# Reading a nanobody interface on a DUF2249 protein

The target is a DUF2249 domain-containing protein from Raineyella, and the sequence used here may be just one domain of it. Its binding site spans a helix, a neighbouring stretch of strands and several loops.

Target sequence: MSNSTGCRCGEHNETTVPSINVLDIPHAVRHGAVIGAITQLPVGGELDVVAPHNPLPMMAQLEDLAPGQFARTYLTEGPEQWTVRFTRV

The binder is a nanobody of 121 residues, starting from this sequence: EVQLLESGGGEVQPGGSLRLSCAASGFSLSTSIMHWYRQAPGKQREWVSTILSERMIEYASSVKGRFTISRDNAKNTLYLQMSSLRAEDTAVYYCAKDDWDDDDSPPEFYWGQGTLVTVKP

Predicted complex (target, then binder):
């Protein structure tokens, strides 16, 4: 009986949203890599994208490719750092 | 030459509404990325809202649900409809034209002169 209440297991699923910083990606592949990461999310999946500027052009491209499929939430709104959480809906 | 002229600011009670206008000349609003920013006394200028197209409008979290950005392309005028105003909305409001079309460059903005919004305590 003593083991059934100790389910503070070391498994931490789905409580940490993955994050990527666009500056860690070479310019030549940056938009494609970020769009690819977002579009591979399953329904309910989330990804945080960190950028030095408001990533409006990339978000417009995503909307053109996948209209209405991703909700966007600003977590940090500049001026030096912007973070947008994308959620597949 | 690019010119932006804000109007519509004034004093308002908490919970009140105002509509700001930004008359643009020297370029077409319909093909431009346009922003509203604001600057409260003693604070940095902060982003409020952006319109890129009819399908791409974004708001700062502090104003989402209360403010609506729109434009009238025939009048070449940008609007910000503000509702449920609160003391923390007191600021000079600026419209800005974003001439950025390259992800690798910092954005360049053309700014209006600003219009003051005061929400009474």
């Amino acid at each position: 009986m003593s083991n059934s209440t100790g389910c503070r297991c070391g498994e931490h699923n789905e409580t940490t949203v993955p994050s990527i910083n666009v500056l860690d990606i070479p310019h030549a592949v940056r938009h494609g890599a970020v769009i690819g990461a977002i579009t591979q999310l399953p329904v309910g999946g989330e990804l945080d994208v960190v950028a030095p500027h408001n990533p409006l052009p990339m978000m417009a491209q995503l909307e053109d490719l996948a209209p209405g499929q991703f909700a966007r939430t600003y977590l940090t709104e500049g001026p030096e750092q912007w973070t947008v959480r994308f959620t597949r809906v | 030459e690019v010119q932006l002229l804000e109007s519509g600011g004034g004093e308002v009670q908490p919970g009140g509404s105002l509509r700001l206008s930004c008359a643009a000349s020297g370029f077409s609003l319909s093909t431009s990325i346009m922003h509203w920013y604001r600057q409260a006394p003693g604070k940095q200028r902060e982003w409020v809202s952006t319109i890129l197209s009819e399908r791409m409008i974004e708001y700062a979290s502090s104003v989402k649900g209360r403010f609506t950005i729109s434009r009238d392309n025939a009048k070449n005028t940008l609007y910000l409809q503000m509702s449920s105003l609160r003391a923390e909305d007191t600021a000079v409001y600026y419209c800005a034209k974003d001439d950025w079309d390259d992800d690798d460059s910092p954005p360049e903005f053309y700014w209006g002169q600003g219009t003051l919004v005061t929400v009474k305590p």

All structures and outcomes here are computed, and none has been checked by experiment. Residues are numbered sequentially along each chain, without an antibody numbering scheme.

In the starting model, the binder's CDR2 region lies against the target's helix (Leu56, Met59, Ala60, Glu63) and reaches its strand residues Arg72 and Tyr74. The binder's framework also meets the strands, while CDR3 touches target Pro57 and several histidines. Each mutant is made from the best design so far, called the incumbent, and compared with it.

## CDR2 and its surroundings

How do p.Leu52Pro, p.Tyr59Met and p.Asp104Pro together alter the way the binder recognises the target? Binder Leu52 rests on target Leu56, Tyr59 has no steady partner, and Asp104 packs against and hydrogen-bonds to target His27. Predicted recognition worsens. Pro52 only grazes target Leu56, Met59 brushes target Glu77, and Pro104 makes a backbone hydrogen bond to target His53. The prolines may restrict the backbone unhelpfully, but no single substitution can be blamed.

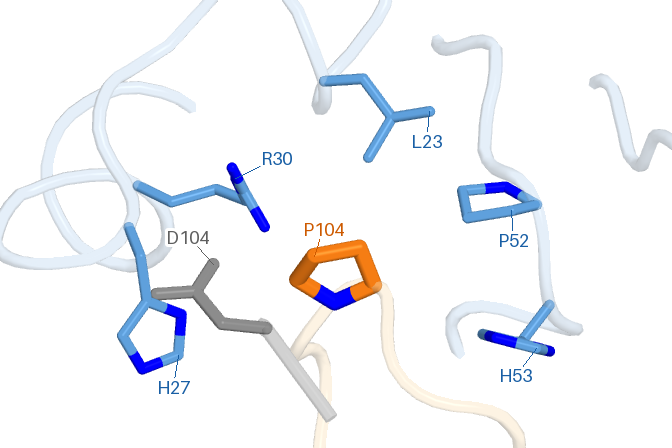
Binder p.Asp104Pro near target His27 and His53, with the old binder laid onto the new pose (old side chain gray, new orange, target blue). Throughout, dashed lines are the polar contacts of just the one model drawn; only those that persist from model to model count as bonds in the text.

Could p.Thr50Met, at a residue resting on target Leu56, give the binder a tighter hold? No, the modelled hold is looser. Methionine keeps that contact and binder Ile33 joins in, but binder Leu52 loses target Leu56 and binder Met56 loses target Arg72. The longer side chain probably crowds its neighbours.

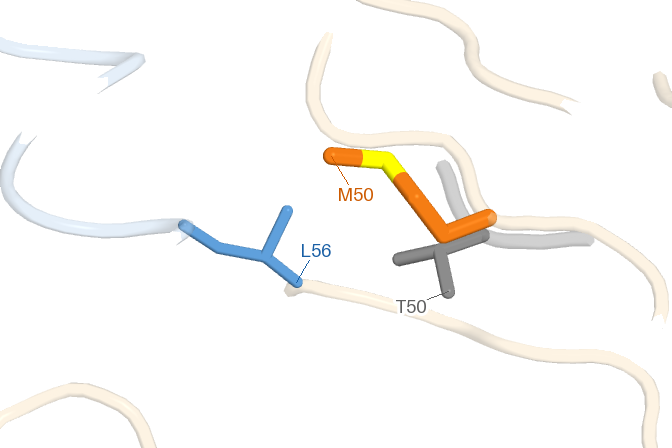
Binder p.Thr50Met beside target Leu56.

Does the p.Arg55His mutant, which replaces an arginine salt-bridged to target Glu63, outperform the incumbent at binding? No, it is predicted to underperform. Histidine, shorter and mostly uncharged, finds no lasting partner. Losing touch with the helix may be the cost, though this alone does not show that a charge is required.

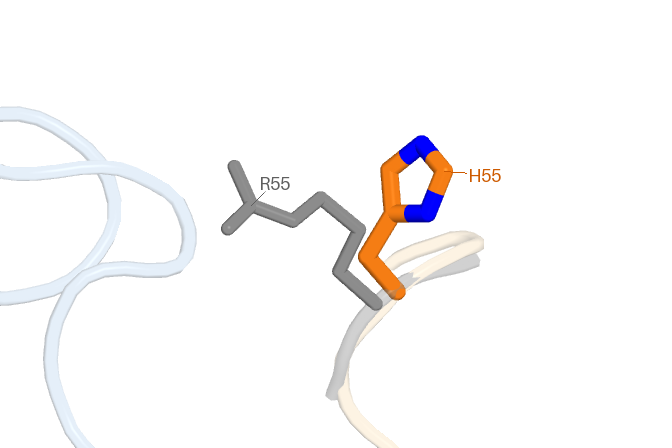
Binder p.Arg55His, with the old binder laid onto the new pose and no target residue near enough to draw.

What does p.Met56Leu do to recognition, given that binder Met56 lies against target Met59, Ala60 and Arg72? Recognition improves in the model, and this mutant becomes the incumbent. The new leucine keeps target Met59 and Ala60 but no longer packs against Arg72. Being less flexible than methionine, it may settle onto this hydrophobic patch with less loss of freedom.

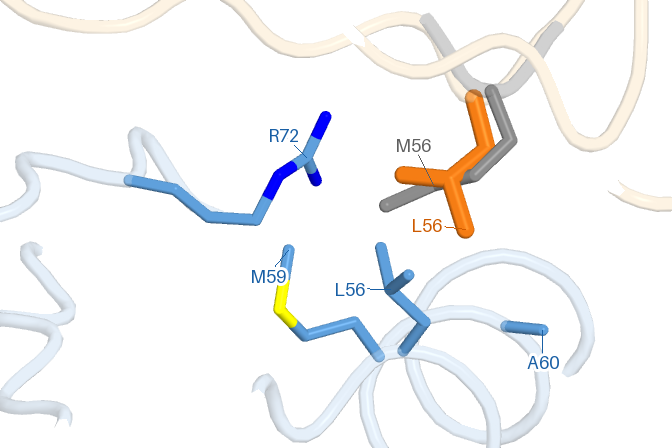
Binder p.Met56Leu among target Leu56, Met59, Ala60 and Arg72.

Could p.Arg55Lys, p.Glu58Asp and p.Pro107Tyr tighten the hold? Binder Arg55 now leans on target Glu63, and Pro107 on target His53. Binder Glu58 lies against target Met59, Arg72 and Tyr74, forming a salt bridge with the arginine. No, the predicted hold is far looser. Asp58 keeps the bridge and hydrogen-bonds to target Tyr74 but leaves Met59, Lys55 has no steady contact, and Tyr107 stays on target His53. The pose shifts, and binder Trp100 loses target Pro57. The shorter acid might pull the binder out of position, although the three effects cannot be separated.

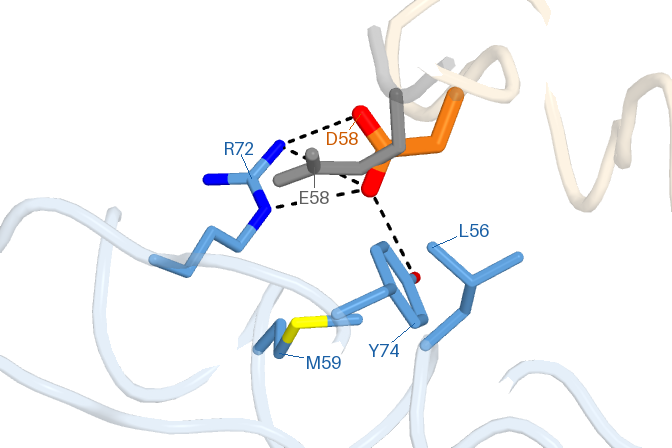
Binder p.Glu58Asp with target Leu56, Met59, Arg72 and Tyr74.

## CDR3 at target Pro57 and His53

Does p.Trp100Phe, which shrinks the aromatic side chain lying on target Pro57, outperform the incumbent? No, the two are predicted to perform alike, so tryptophan stays. Phenylalanine covers the same proline, suggesting that either flat ring system can supply this contact.

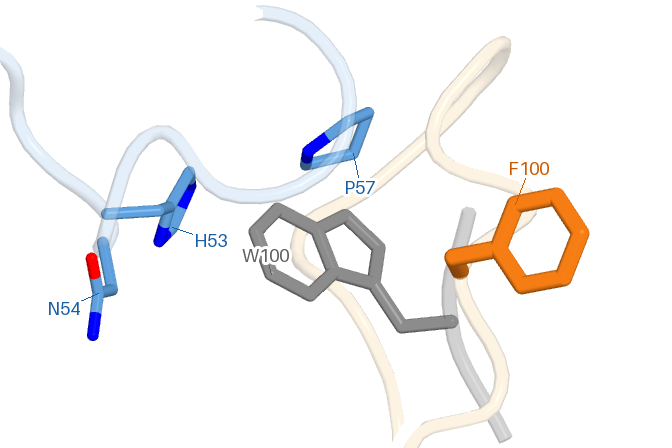
Binder p.Trp100Phe near target His53, Asn54 and Pro57.

How does p.Pro107His, at a proline nestled against target His53, alter recognition? Computed recognition is essentially unchanged, and proline is kept. The histidine only skims target His53, so close packing from this position may contribute little.

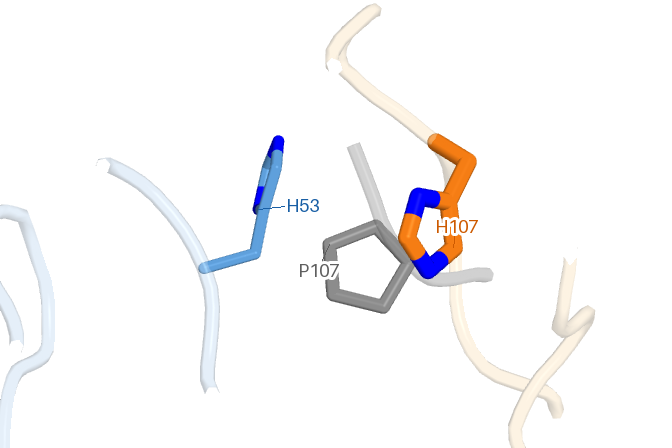
Binder p.Pro107His beside target His53.

## The helix face and the loops beside it

Could p.Leu52Val strengthen the hold, when the incumbent's Leu52 touches both target Leu56 and Ala60? Yes, the predicted hold is tighter, and valine is carried forward. It touches only target Leu56, so added contact does not explain the gain. A compact, branched side chain may simply fit more comfortably against the helix.

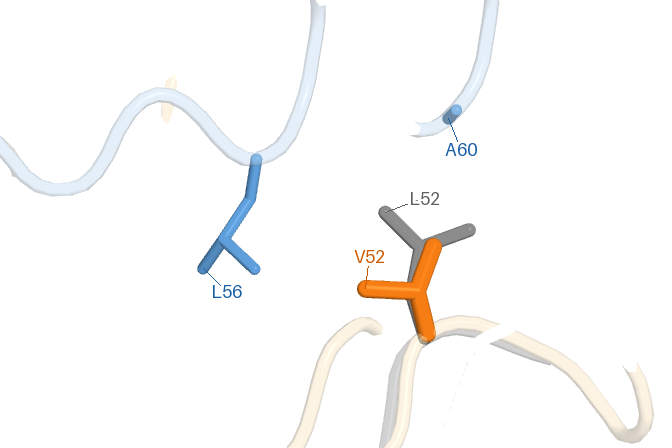
Binder p.Leu52Val facing target Leu56 and Ala60.

Does a mutant combining p.Leu29Val, p.Asp98Ser and p.Asp103Pro outperform the incumbent? Of the old residues, only Asp103 has a steady contact, a hydrogen bond to target His31. Yes, it is predicted to bind better, and all three substitutions join the incumbent. None of the new residues touches the target consistently, so their contacts offer no explanation. A better-shaped CDR3 or less negative charge could help, but the credit belongs to the set.

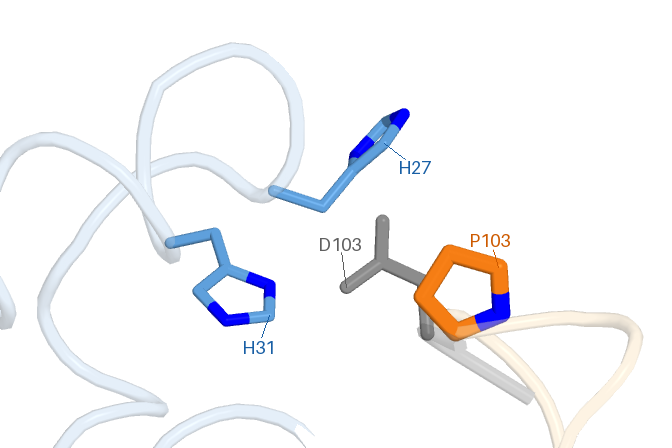
Binder p.Asp103Pro with target His27 and His31.

## Around the acidic end of the helix

How does recognition respond to p.Arg55Asn, now that binder Arg55 lies along target Glu63 and forms a salt bridge with target Asp64? Predicted recognition stays about the same, and arginine remains. Asparagine makes only glancing contact with target Glu63 and Arg72. The bridge seems dispensable in this incumbent, perhaps because water competes for the charges.

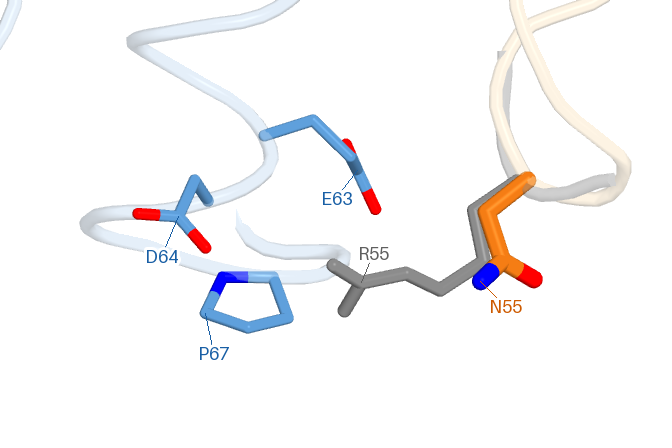
Binder p.Arg55Asn near target Glu63, Asp64 and Pro67.

Could p.Arg55Phe, putting an aromatic ring in place of that partner of target Glu63 and Asp64, give a tighter hold? No, the modelled hold stays similar. The ring just brushes target Glu63 and Arg72, and apparently finds no hydrophobic surface to exploit.

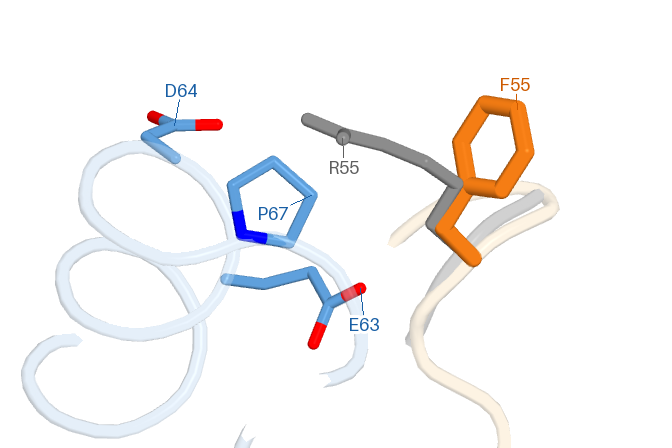
Binder p.Arg55Phe alongside target Glu63, Asp64 and Pro67.

Does the combination of p.His35Trp, p.Val52Met and p.Arg55Tyr beat the incumbent at binding? Binder His35 grazes target Leu56, Val52 sits against it, and Arg55 meets the two helix acids. No, it is predicted to underperform by a wide margin. Trp35 presses on target Asn54 and Leu56, Met52 moves to target Ala60, and Tyr55 makes only faint contact. Binder Trp100 also loses a contact with target His53. Extra bulk around target Leu56 is a plausible cause.

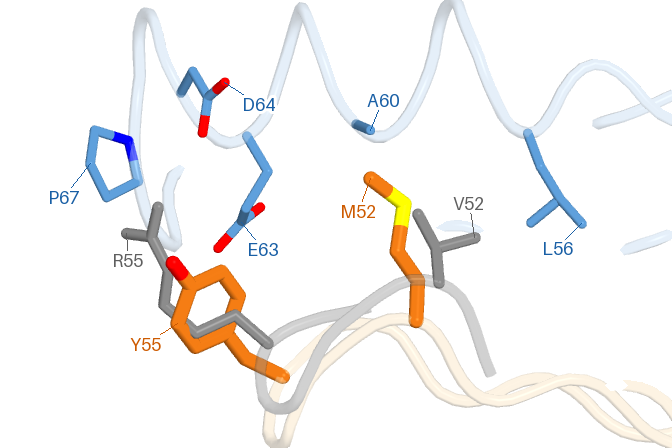
Binder p.Arg55Tyr and p.Val52Met with target Leu56, Ala60, Glu63 and Asp64.

How does p.Arg55Tyr alone, again replacing the arginine at target Glu63 and Asp64, alter recognition? The model leaves recognition much as it was, and the incumbent stands. Tyrosine skims target Glu63 and Arg72, while binder Pro103 gains a backbone hydrogen bond to target His27. This suggests that the previous mutant's large loss involves binder position 35, position 52 or both.

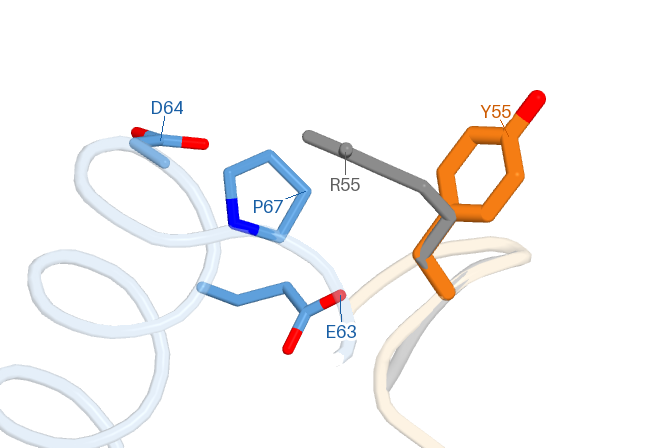
Binder p.Arg55Tyr near target Glu63, Asp64 and Pro67.

## Across CDR2 and CDR3

Could p.Val52Phe, p.Pro106Gly and p.Pro107Leu give a firmer hold? Binder Val52 touches target Leu56, and both prolines rest on target His53. No, the expected hold is far looser. Phe52 shifts to target Ala60, while Gly106 and Leu107 scarcely reach target His53. Binder Leu56 and Trp100 also lose contacts, with target Arg72 and His53 respectively. An oversized residue at 52, a floppier CDR3 or both could be responsible.

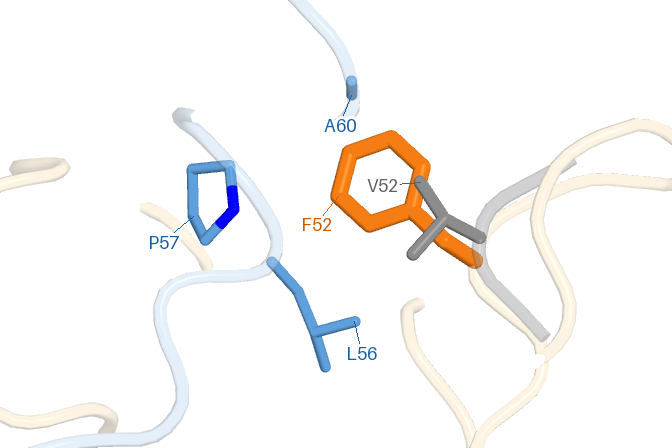
Binder p.Val52Phe facing target Leu56, Pro57 and Ala60.

Does the mutant with p.Arg55Thr, p.Glu58Arg and p.Pro107Met outperform the incumbent? Binder Arg55 meets the helix acids, Glu58 pairs with target Arg72 beside Met59 and Tyr74, and Pro107 touches target His53. No, its predicted binding is far worse. The binder cannot be placed reliably, so no new contacts can be described. Repulsion between binder Arg58 and target Arg72 is a reasonable suspect, though that substitution is not tested alone.

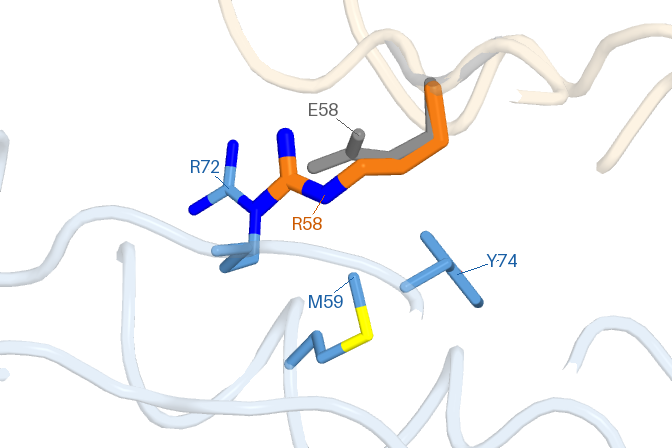
Binder p.Glu58Arg, laid onto the earlier design's pose, with target Met59, Arg72 and Tyr74.

What happens to recognition with p.Pro106Lys, at one of the prolines against target His53? It is about the same in the prediction, so proline stays. Lysine also lies against that histidine, and its hydrocarbon stem may stand in for the proline ring.

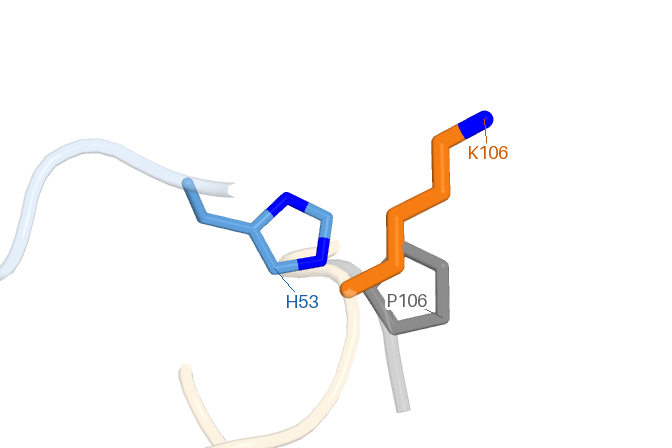
Binder p.Pro106Lys beside target His53.

Could p.Leu56Trp tighten the hold where binder Leu56 now contacts target Met59, Ala60 and Arg72? No, the computed hold is much looser. Tryptophan keeps target Met59 and Arg72 but gives up Ala60. Elsewhere, binder Val52 loses target Leu56, binder Glu58 loses target Met59, and binder Trp100 loses target His53. The large ring probably wedges the surfaces apart.

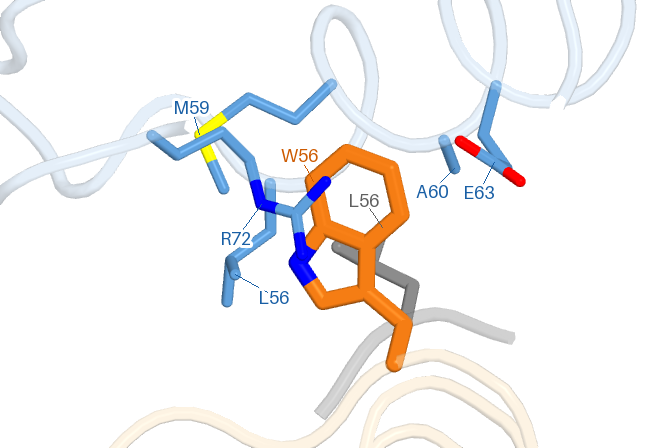
Binder p.Leu56Trp among target Leu56, Met59, Ala60, Glu63 and Arg72.

## The whole interface

The best design carries p.Leu29Val, p.Leu52Val, p.Met56Leu, p.Asp98Ser and p.Asp103Pro. It ranks far above the start, and its interface is predicted with confidence.

Final sequence: EVQLLESGGGEVQPGGSLRLSCAASGFSVSTSIMHWYRQAPGKQREWVSTIVSERLIEYASSVKGRFTISRDNAKNTLYLQMSSLRAEDTAVYYCAKSDWDDPDSPPEFYWGQGTLVTVKP

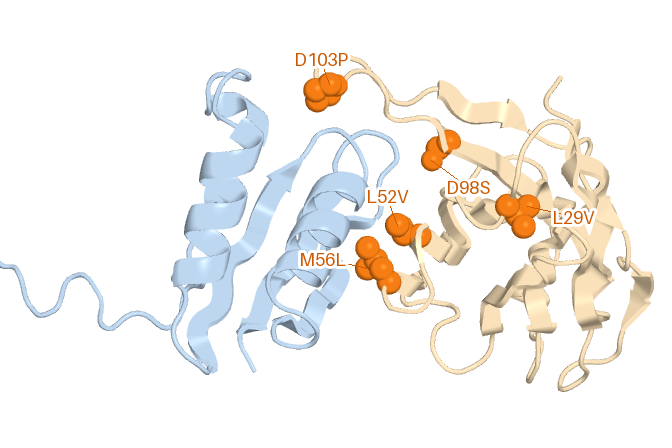
The final complex, with the target pale blue, the binder pale orange and side chains that differ from the start as orange spheres.

The predictions favor modestly sized side chains against the target's hydrophobic helix face: binder Thr50 and Val52 on target Leu56, and binder Leu56 on target Met59 and Ala60. Beside them, binder Glu58 supplies both the charge to pair with target Arg72 and the length to reach target Met59, although the evidence for it comes only from combined substitutions.

Binder position 100 accepts either tryptophan or phenylalanine over target Pro57. In the framework, Trp47 lies on target Tyr74, Glu77 and Trp82, and binder Ser61 hydrogen-bonds to target Glu77, but neither is varied. Binder positions 106 and 107 each tolerate the single substitution tried. Position 55 accepts asparagine, phenylalanine or tyrosine in the best design, though histidine fares worse in the starting one.

The models argue most directly against added bulk at the helix, such as methionine at binder position 50 or tryptophan at 56. With less certainty, they also disfavor proline or large residues at 52, and a shorter or oppositely charged residue at 58. What they favor for this target is compact hydrophobic packing on the helix, flanked by a glutamate at its Arg72 and an aromatic ring at its Pro57.